# Sequence changes in a minibinder against a metal-dependent transcriptional regulator

A methionine, with aromatic and charged residues around it, lay at the heart of a mostly helical site on the target, a metal-dependent transcriptional regulator from Clostridiaceae (possibly a single domain of it). The binder had 64 residues. All structures and effects on binding described here were estimates from a structure prediction model, and none was measured.

Target sequence: MHNIVDSSENYLEAIYRIKLNQQCVRSIDVANFLDLSKASVSRAMKKLKDSKLIDINNDAFIELTEEGKKIATSIYEKHMFLRQFFIKIGVDEAVADKDACKVEHVISEESFEKMKKYFNP

Starting binder: SSIELLFKYMEIYLTKKELKKLEKKYSKKELEKEYKKFAKEIGEENGPTAFIQAIVEKAGILNQ

Modelled complex:
């Protein structure tokens, strides 16, 4: 049973994307990126740290662990492909982005890999 | 060629419109140079997908 309604994956993706543009990531950067309260982000960061998906240093800078980065890069790859896929079949860009954000957390690796292969033989 | 392969990978993840936006910011020659540098630093097994994520995010192509 692998139901990922996953704010954790959204946070990991956000941290990864922010890190691609910035050397240091703090909880306020994540809150601004996701348009969420600092309180919600703070609780999520504690959960991710406890799950060993991030580290937080003494200066409150957030780093992805190897496991966290693996999850984040996988989710971002799915987001990019699914969004482009939906747009190519005629879905409005805003709807495509929204649907990609939902599907990226629930699609199996098998289905995703076969979709990529079929769509880009 | 390596640049042709990179662009083939980009088509998996980017629309034609987004790819044109990227080409306005980076020539094909610049992208090839940056990709070779990237692959040298992180290894070829991490390949085009990781590079595409990095360059697209830096260029702001998917930002609204």
């Amino acid at each position: 049973m692998h139901n990922i309604v996953d704010s954790s994956e959204n946070y990991l993706e956000a941290i990864y994307r922010i890190k691609l543009n910035q050397q240091c990531v703090r909880s306020i950067d994540v809150a601004n990126f996701l348009d969420l309260s600092k309180a919600s982000v703070s609780r999520a960061m504690k959960k991710l740290k406890d799950s060993k998906l991030i580290d937080i240093n003494n200066d409150a800078f957030i780093e992805l662990t190897e496991e966290g980065k693996k999850i984040a890069t996988s989710i971002y790859e799915k987001h990019m492909f699914l969004r482009q896929f939906f747009i190519k079949i005629g879905v409005d860009e805003a709807v495509a982005d929204k649907d990609a954000c939902k599907v990226e957390h629930v699609i199996s690796e098998e289905s995703f890999e076969k979709m990529k292969k079929y769509f880009n033989p | 060629s390596s640049i042709e392969l990179l662009f083939k990978y980009m088509e998996i993840y980017l629309t034609k419109k987004e790819l044109k936006k990227l080409e306005k910011k980076y020539s094909k020659k610049e992208l090839e140079k940056e990709y070779k540098k990237f692959a040298k630093e992180i290894g070829e097994e991490n390949g085009p997908t990781a590079f595409i994520q990095a360059i697209v995010e830096k260029a702001g192509i998917l930002n609204q």

Every change was made in the binder, and each mutant was built on and compared with the running best, initially the starting design.

## Mutant 1

Isoleucine 52 was changed to valine and glutamine 53 to histidine, both in helix 4. Ile52 had grazed the target's Met80, while Gln53 had packed against the target's Tyr16 and Tyr76 and hydrogen-bonded to Tyr16 and the Thr73 backbone.

Per the model, the pair probably impaired recognition of the target severely, and it was dropped. No reliable complex emerged. A rigid histidine ring may have fitted poorly between the tyrosines, but its effect could not be separated from the valine's.

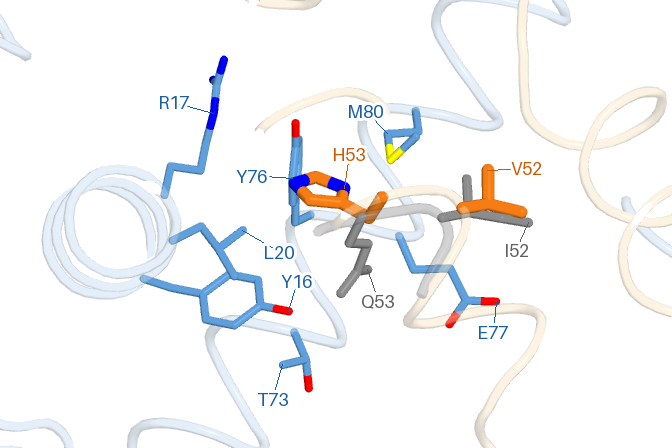
Glutamine 53 to histidine and isoleucine 52 to valine, overlaid on the earlier pose, with old side chains gray, new ones orange and target residues, including Tyr16, Tyr76 and Met80, blue. These views use one predicted model apiece and draw its polar contacts as dashes; the text follows the consensus of the predictions, so the two can differ.

## Mutant 2

Tyrosine 13, in helix 1, was changed to arginine. The tyrosine had hydrogen-bonded to the target's Glu77 and packed against Glu77, Met80 and Phe81.

Bearing this substitution, the binder was predicted to bind much less strongly, so Tyr13 stayed. The model could not place the mutant with confidence. Arginine could in principle pair with glutamate, but a flexible, charged chain was probably a poor replacement for a ring on this hydrophobic patch.

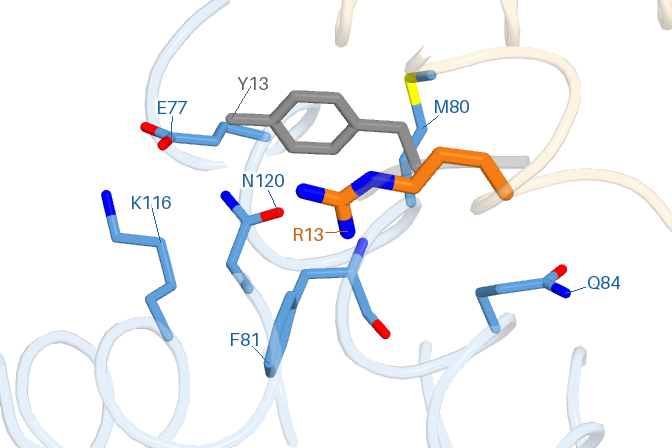
Tyrosine 13 to arginine, beside target Glu77, Met80 and Phe81.

## Mutant 3

Alanine 54 was changed to asparagine and glutamate 57 to isoleucine, both in helix 4. Ala54 had brushed the target's Leu20. Glu57 had packed against the target's Arg17 and Leu20, with a salt bridge to Arg17 and a hydrogen bond to Tyr76.

For this binder, the pair was predicted to hinder binding greatly and was discarded. There was no dependable pose to inspect. Isoleucine cannot make glutamate's polar bonds, and asparagine is a poor partner for leucine, so either change could have been responsible.

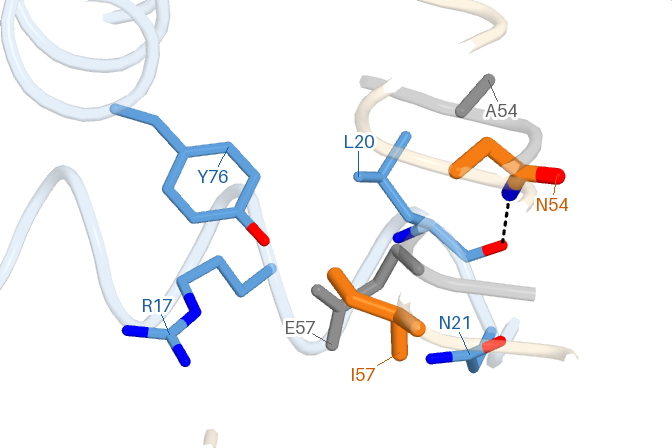
Glutamate 57 to isoleucine and alanine 54 to asparagine, near target Arg17, Leu20 and Tyr76.

## Mutant 4

Glutamine 64, the binder's last residue, was changed to methionine. It had sat in a loop without lasting contact with the target.

Per the model, this probably enhanced recognition, and the mutant became the running best. Met64 packed against the target's Arg17, Tyr76 and His79. A flexible, nonpolar side chain likely settled onto the rings and the arginine's hydrocarbon stem more readily than an amide, extending the interface.

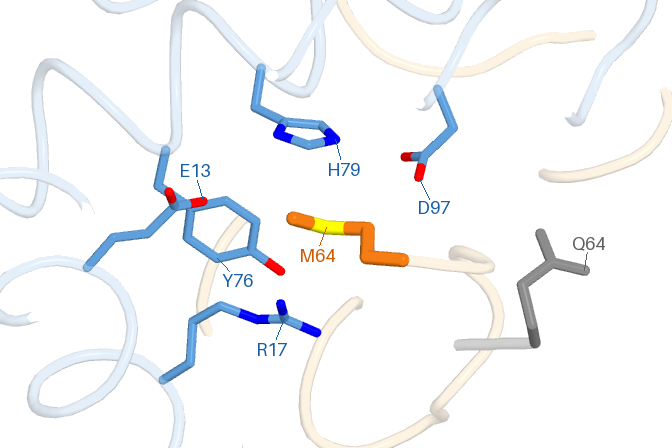
Glutamine 64 to methionine, with the old binder overlaid on the new pose, near target Arg17, Tyr76 and His79.

## Mutant 5

Leucine 62, in the same loop, was changed to aspartate. The leucine had packed against the target's Met80.

With aspartate there, the binder was expected to bind less strongly, and Leu62 was retained. Asp62 only grazed the target's Arg83, and the binder's Ile12 lost a backbone hydrogen bond to target Gln84. The binder's Glu57 and Asn63 gained hydrogen bonds to target Asn21 and Arg17, respectively, but these apparently did not repay the lost hydrophobic packing.

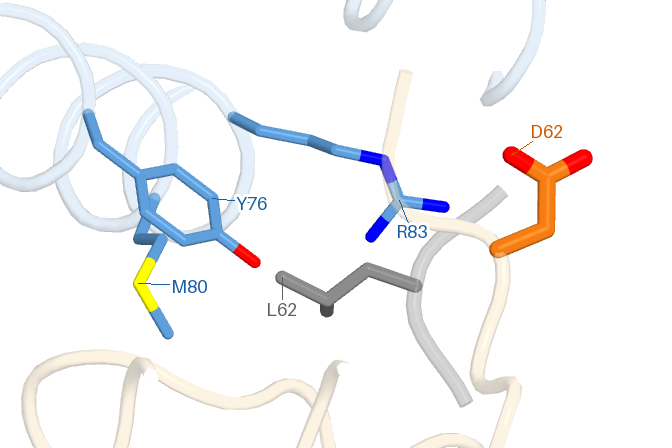
Leucine 62 to aspartate, near target Tyr76, Met80 and Arg83.

## Mutant 6

Isoleucine 42, in helix 3, was changed to tyrosine, and glutamine 53 to threonine. Ile42 had made no persistent target contact, whereas Gln53 had engaged the target's Tyr16, Thr73 and Tyr76.

For this binder, the pair helped predicted binding and was carried forward. Tyr42 found no steady partner. Thr53 lost the bond to Thr73 but kept the one to Tyr16, and packed against target Tyr16, Tyr76, Glu77 and Met80. The binder's Ile52 and Val56 gained packing on target Met80 and Tyr76, respectively. The compact threonine may have let helix 4 sit closer, although neither change was tested alone.

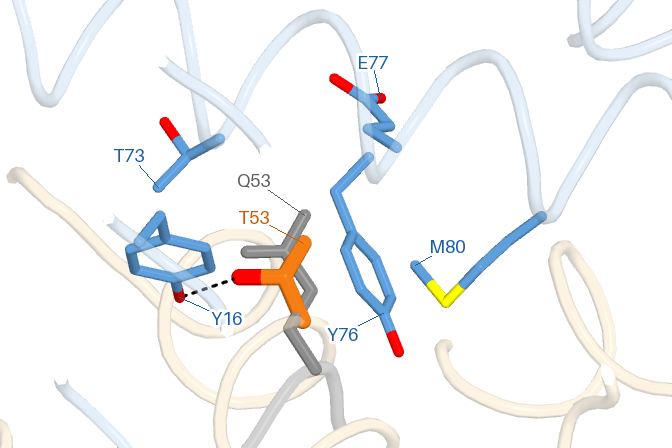
Glutamine 53 to threonine, among target Tyr16, Thr73, Tyr76, Glu77 and Met80.

## Mutant 7

Tyrosine 13 was changed to phenylalanine, leucine 19 (helix 2) to isoleucine and alanine 50 (helix 4) to valine. Tyr13 had been bonded to the target's Glu77, Leu19 had lacked steady target contact, and Ala50 had skimmed the target's Tyr16.

Per the model, the combination probably impaired recognition sharply, and it was set aside. Phe13 preserved the ring packing but lost the hydrogen bond. Ile19 stayed clear of the target and Val50 packed against target Thr73, while the binder's Ile52 and Val56 lost their recently gained packing. The missing hydroxyl was a plausible cause, though this mutant did not isolate it.

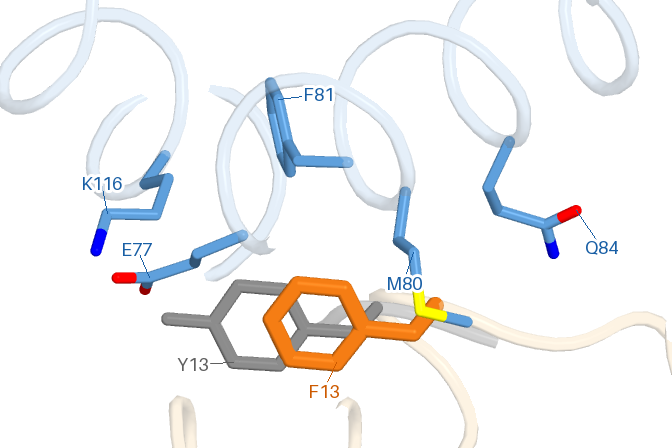
Tyrosine 13 to phenylalanine, beside target Glu77, Met80 and Phe81.

## Mutant 8

Tyrosine 13 alone was changed to phenylalanine, removing the hydroxyl that had bonded to the target's Glu77.

Bearing only this substitution, the binder was predicted to bind far less strongly, and the running best stood. Phe13 still packed against target Glu77, Met80 and Phe81, but the binder's Thr15 and Val56 lost contact with target Ile87 and Tyr76, respectively. The hydroxyl seemed to help seat the whole binder, and its removal was enough to account for mutant 7.

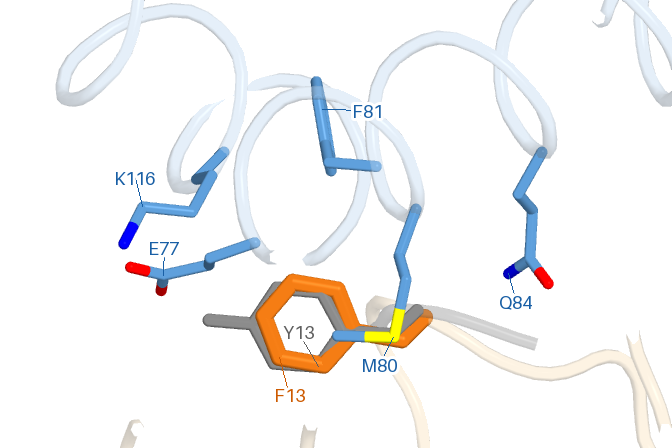
Tyrosine 13 to phenylalanine, with target Glu77, Met80, Phe81 and Gln84.

## Mutant 9

Glutamate 18, in helix 2, was changed to aspartate, together with leucine 19 to isoleucine and alanine 50 to valine. Glu18 had formed a salt bridge with the target's Arg83. Leu19 had no regular target partner, and Ala50 had lightly touched target Tyr16.

For this binder, the combination was computed to help binding greatly, and it became the running best. Asp18 kept the salt bridge, despite lying near the like-charged target Glu93. Ile19 made no steady contact, and Val50 grazed target Tyr16 and Thr73. The binder's Tyr13 gained a hydrogen bond to target Lys116, while Ile12 lost its packing on target Phe81. A subtle repositioning may have favored the new bond, but the contacts did not fully explain so large a gain, and no single change could be credited.

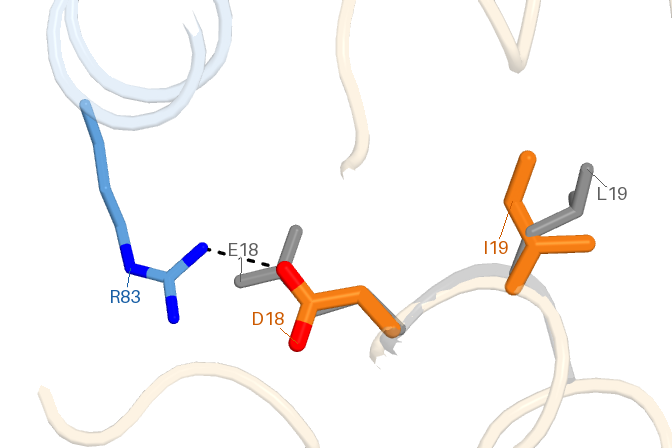
Glutamate 18 to aspartate and leucine 19 to isoleucine, with target Arg83.

## Mutant 10

Tyrosine 13 was changed to phenylalanine in the new running best, where it had hydrogen-bonded to the target's Glu77 and Lys116.

Per the model, this probably impaired recognition, and it was not kept. The ring still packed against target Glu77, Met80, Phe81 and Lys116, but both hydrogen bonds disappeared. A tyrosine hydroxyl can both donate and accept hydrogen bonds, which likely suited it to a place between an acid and a base.

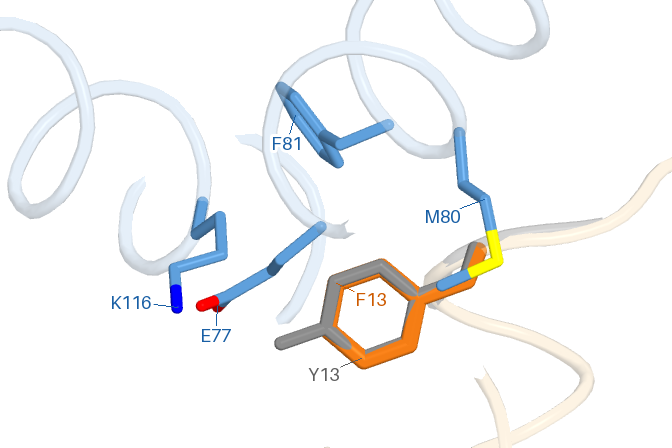
Tyrosine 13 to phenylalanine, near target Glu77, Met80, Phe81 and Lys116.

## Mutant 11

Tyrosine 9 (helix 1) and glutamate 41 (helix 3) were each changed to lysine, and tyrosine 13 to phenylalanine. Only Tyr13 had held steady target contacts, including its bonds to Glu77 and Lys116.

Bearing these substitutions, the binder was expected to bind less strongly, so none was adopted. Neither lysine engaged the target, and Phe13 lost the hydrogen bonds as well as the packing on target Lys116. The outcome resembled that of mutant 10, suggesting that the lysines did not compensate for the hydroxyl.

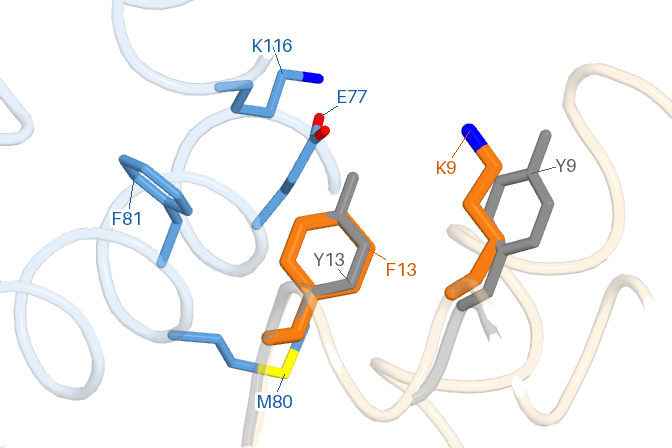
Tyrosine 13 to phenylalanine and tyrosine 9 to lysine, with target Glu77, Met80, Phe81 and Lys116.

## Mutant 12

Proline 48, in helix 4, was changed to phenylalanine. The proline had made no sustained target contact.

For this binder, the change was roughly binding-neutral in the model, and the running best was unchanged. Phe48 also stayed off the target. Elsewhere, gains and losses may have cancelled: for example, the binder's Ile12 regained packing on target Phe81, while Tyr13 lost its bond to target Lys116.

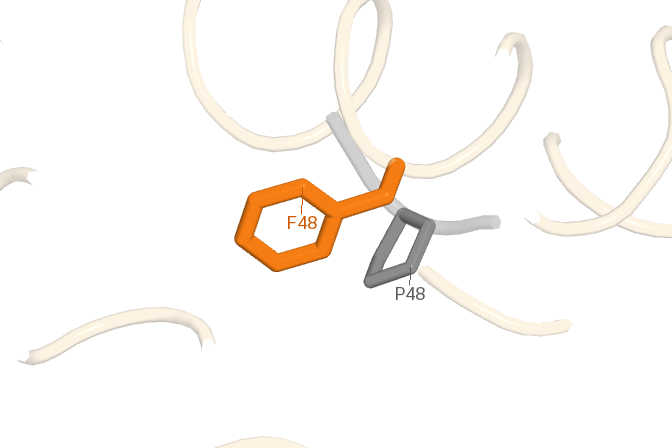
Proline 48 to phenylalanine, with no target residue close enough to be drawn.

## Mutant 13

Glutamate 11 (helix 1) was changed to glutamine, tyrosine 13 to leucine and methionine 64 to isoleucine. Glu11 had grazed the target's Gln84, Lys88 and Asn120. Tyr13 had linked target Glu77 and Lys116, and Met64 had rested on target Arg17, Tyr76 and His79.

Per the model, the set probably impaired recognition badly, and it was abandoned. Gln11 remained peripheral. Ile64 kept the methionine's partners, adding packing on target Met80 and a backbone hydrogen bond to Arg17. Leu13 retained only target Met80 and Phe81, making it the likeliest cause, though not an isolated one.

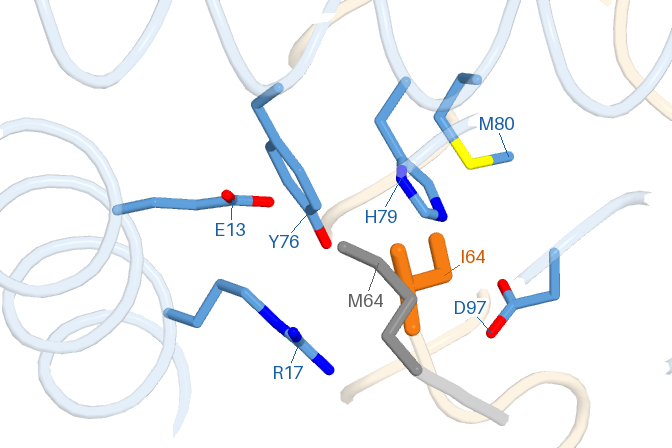
Methionine 64 to isoleucine, near target Arg17, Tyr76, His79 and Met80.

## Mutant 14

Tyrosine 13 was changed to phenylalanine and glutamate 41 to lysine. Tyr13 had bonded to the target's Glu77 and Lys116, and Glu41 had no stable target contact.

Bearing this pair, the binder was predicted to bind much less strongly, and the running best remained. Phe13 packed without hydrogen bonding, and Lys41 found no partner. The lost hydroxyl probably contributed, but the contacts did not explain why the drop exceeded those of mutants 10 and 11.

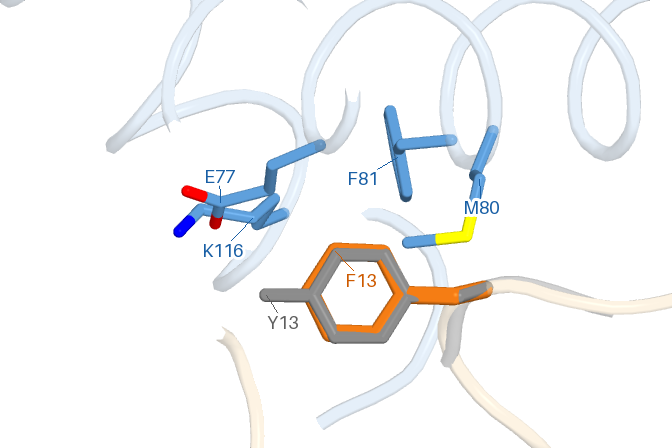
Tyrosine 13 to phenylalanine, shown with target Glu77, Met80, Phe81 and Lys116.

## Mutant 15

Tyrosine 13 was changed to tryptophan. The tyrosine had lain against the target's Met80 and Phe81 while bonding to Glu77 and Lys116.

For this binder, tryptophan was predicted to hinder binding severely and was rejected. The model gave no trustworthy pose. The larger ring may not have fitted, and its NH, a differently placed group that only donates a hydrogen bond, probably could not stand in for the hydroxyl.

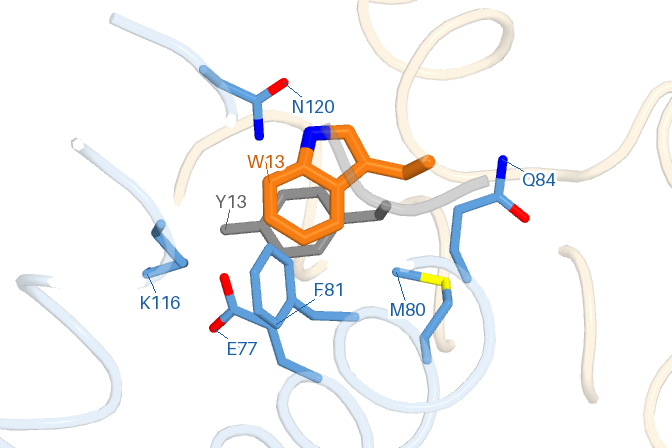
Tyrosine 13 to tryptophan, beside target Glu77, Met80, Phe81 and Lys116.

## Mutant 16

Alanine 54 was changed to valine. In the running best, the alanine had packed against the target's Leu20.

Per the model, this probably left recognition about intact, and Ala54 was kept. Val54 packed against the same leucine, so the extra bulk apparently added little. The binder's Glu57 gained a hydrogen bond to target Asn21, while Thr53 lost contact with target Met80.

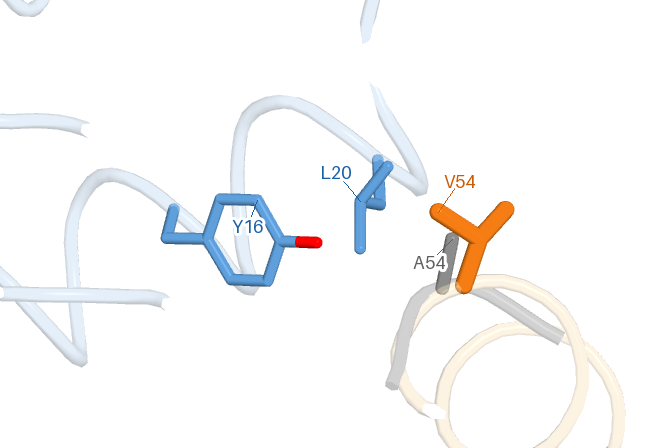
Alanine 54 to valine, near target Tyr16 and Leu20.

## The final design and what the target favored

Mutant 9 was the best design overall, with a confidently modelled interface and much better predicted binding than the start. It carried Asp18, Ile19, Tyr42, Val50, Thr53 and Met64.

Final binder: SSIELLFKYMEIYLTKKDIKKLEKKYSKKELEKEYKKFAKEYGEENGPTVFITAIVEKAGILNM

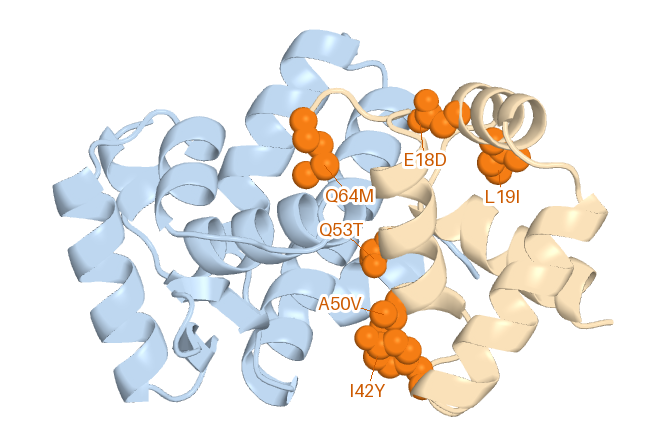
The final complex, with the target pale blue, the binder pale orange and side chains that differ from the start as orange spheres.

The predictions most clearly favored tyrosine at binder position 13, with its ring on target Met80 and Phe81 and its hydroxyl bonded to Glu77 and Lys116. Phenylalanine, arginine and tryptophan each fared worse there, as did the mutant containing leucine.

Along helix 4, the favored design covered target Met80 and Tyr76 with nonpolar Ile52 and Val56 and a compact Thr53, which also hydrogen-bonded to target Tyr16. Alanine or valine served at 54, against target Leu20. The binder's Glu57 paired with target Arg17 and Tyr76, and at the other side Lys17 and Asp18 formed salt bridges with target Glu93 and Arg83, respectively. In the terminal loop, the predictions preferred leucine to aspartate at 62 and methionine to glutamine at 64.

Histidine at 53 with valine at 52, and isoleucine at 57 with asparagine at 54, were pairs to avoid. Above all, the predictions favored covering the target's hydrophobic center while preserving the polar bonds around it.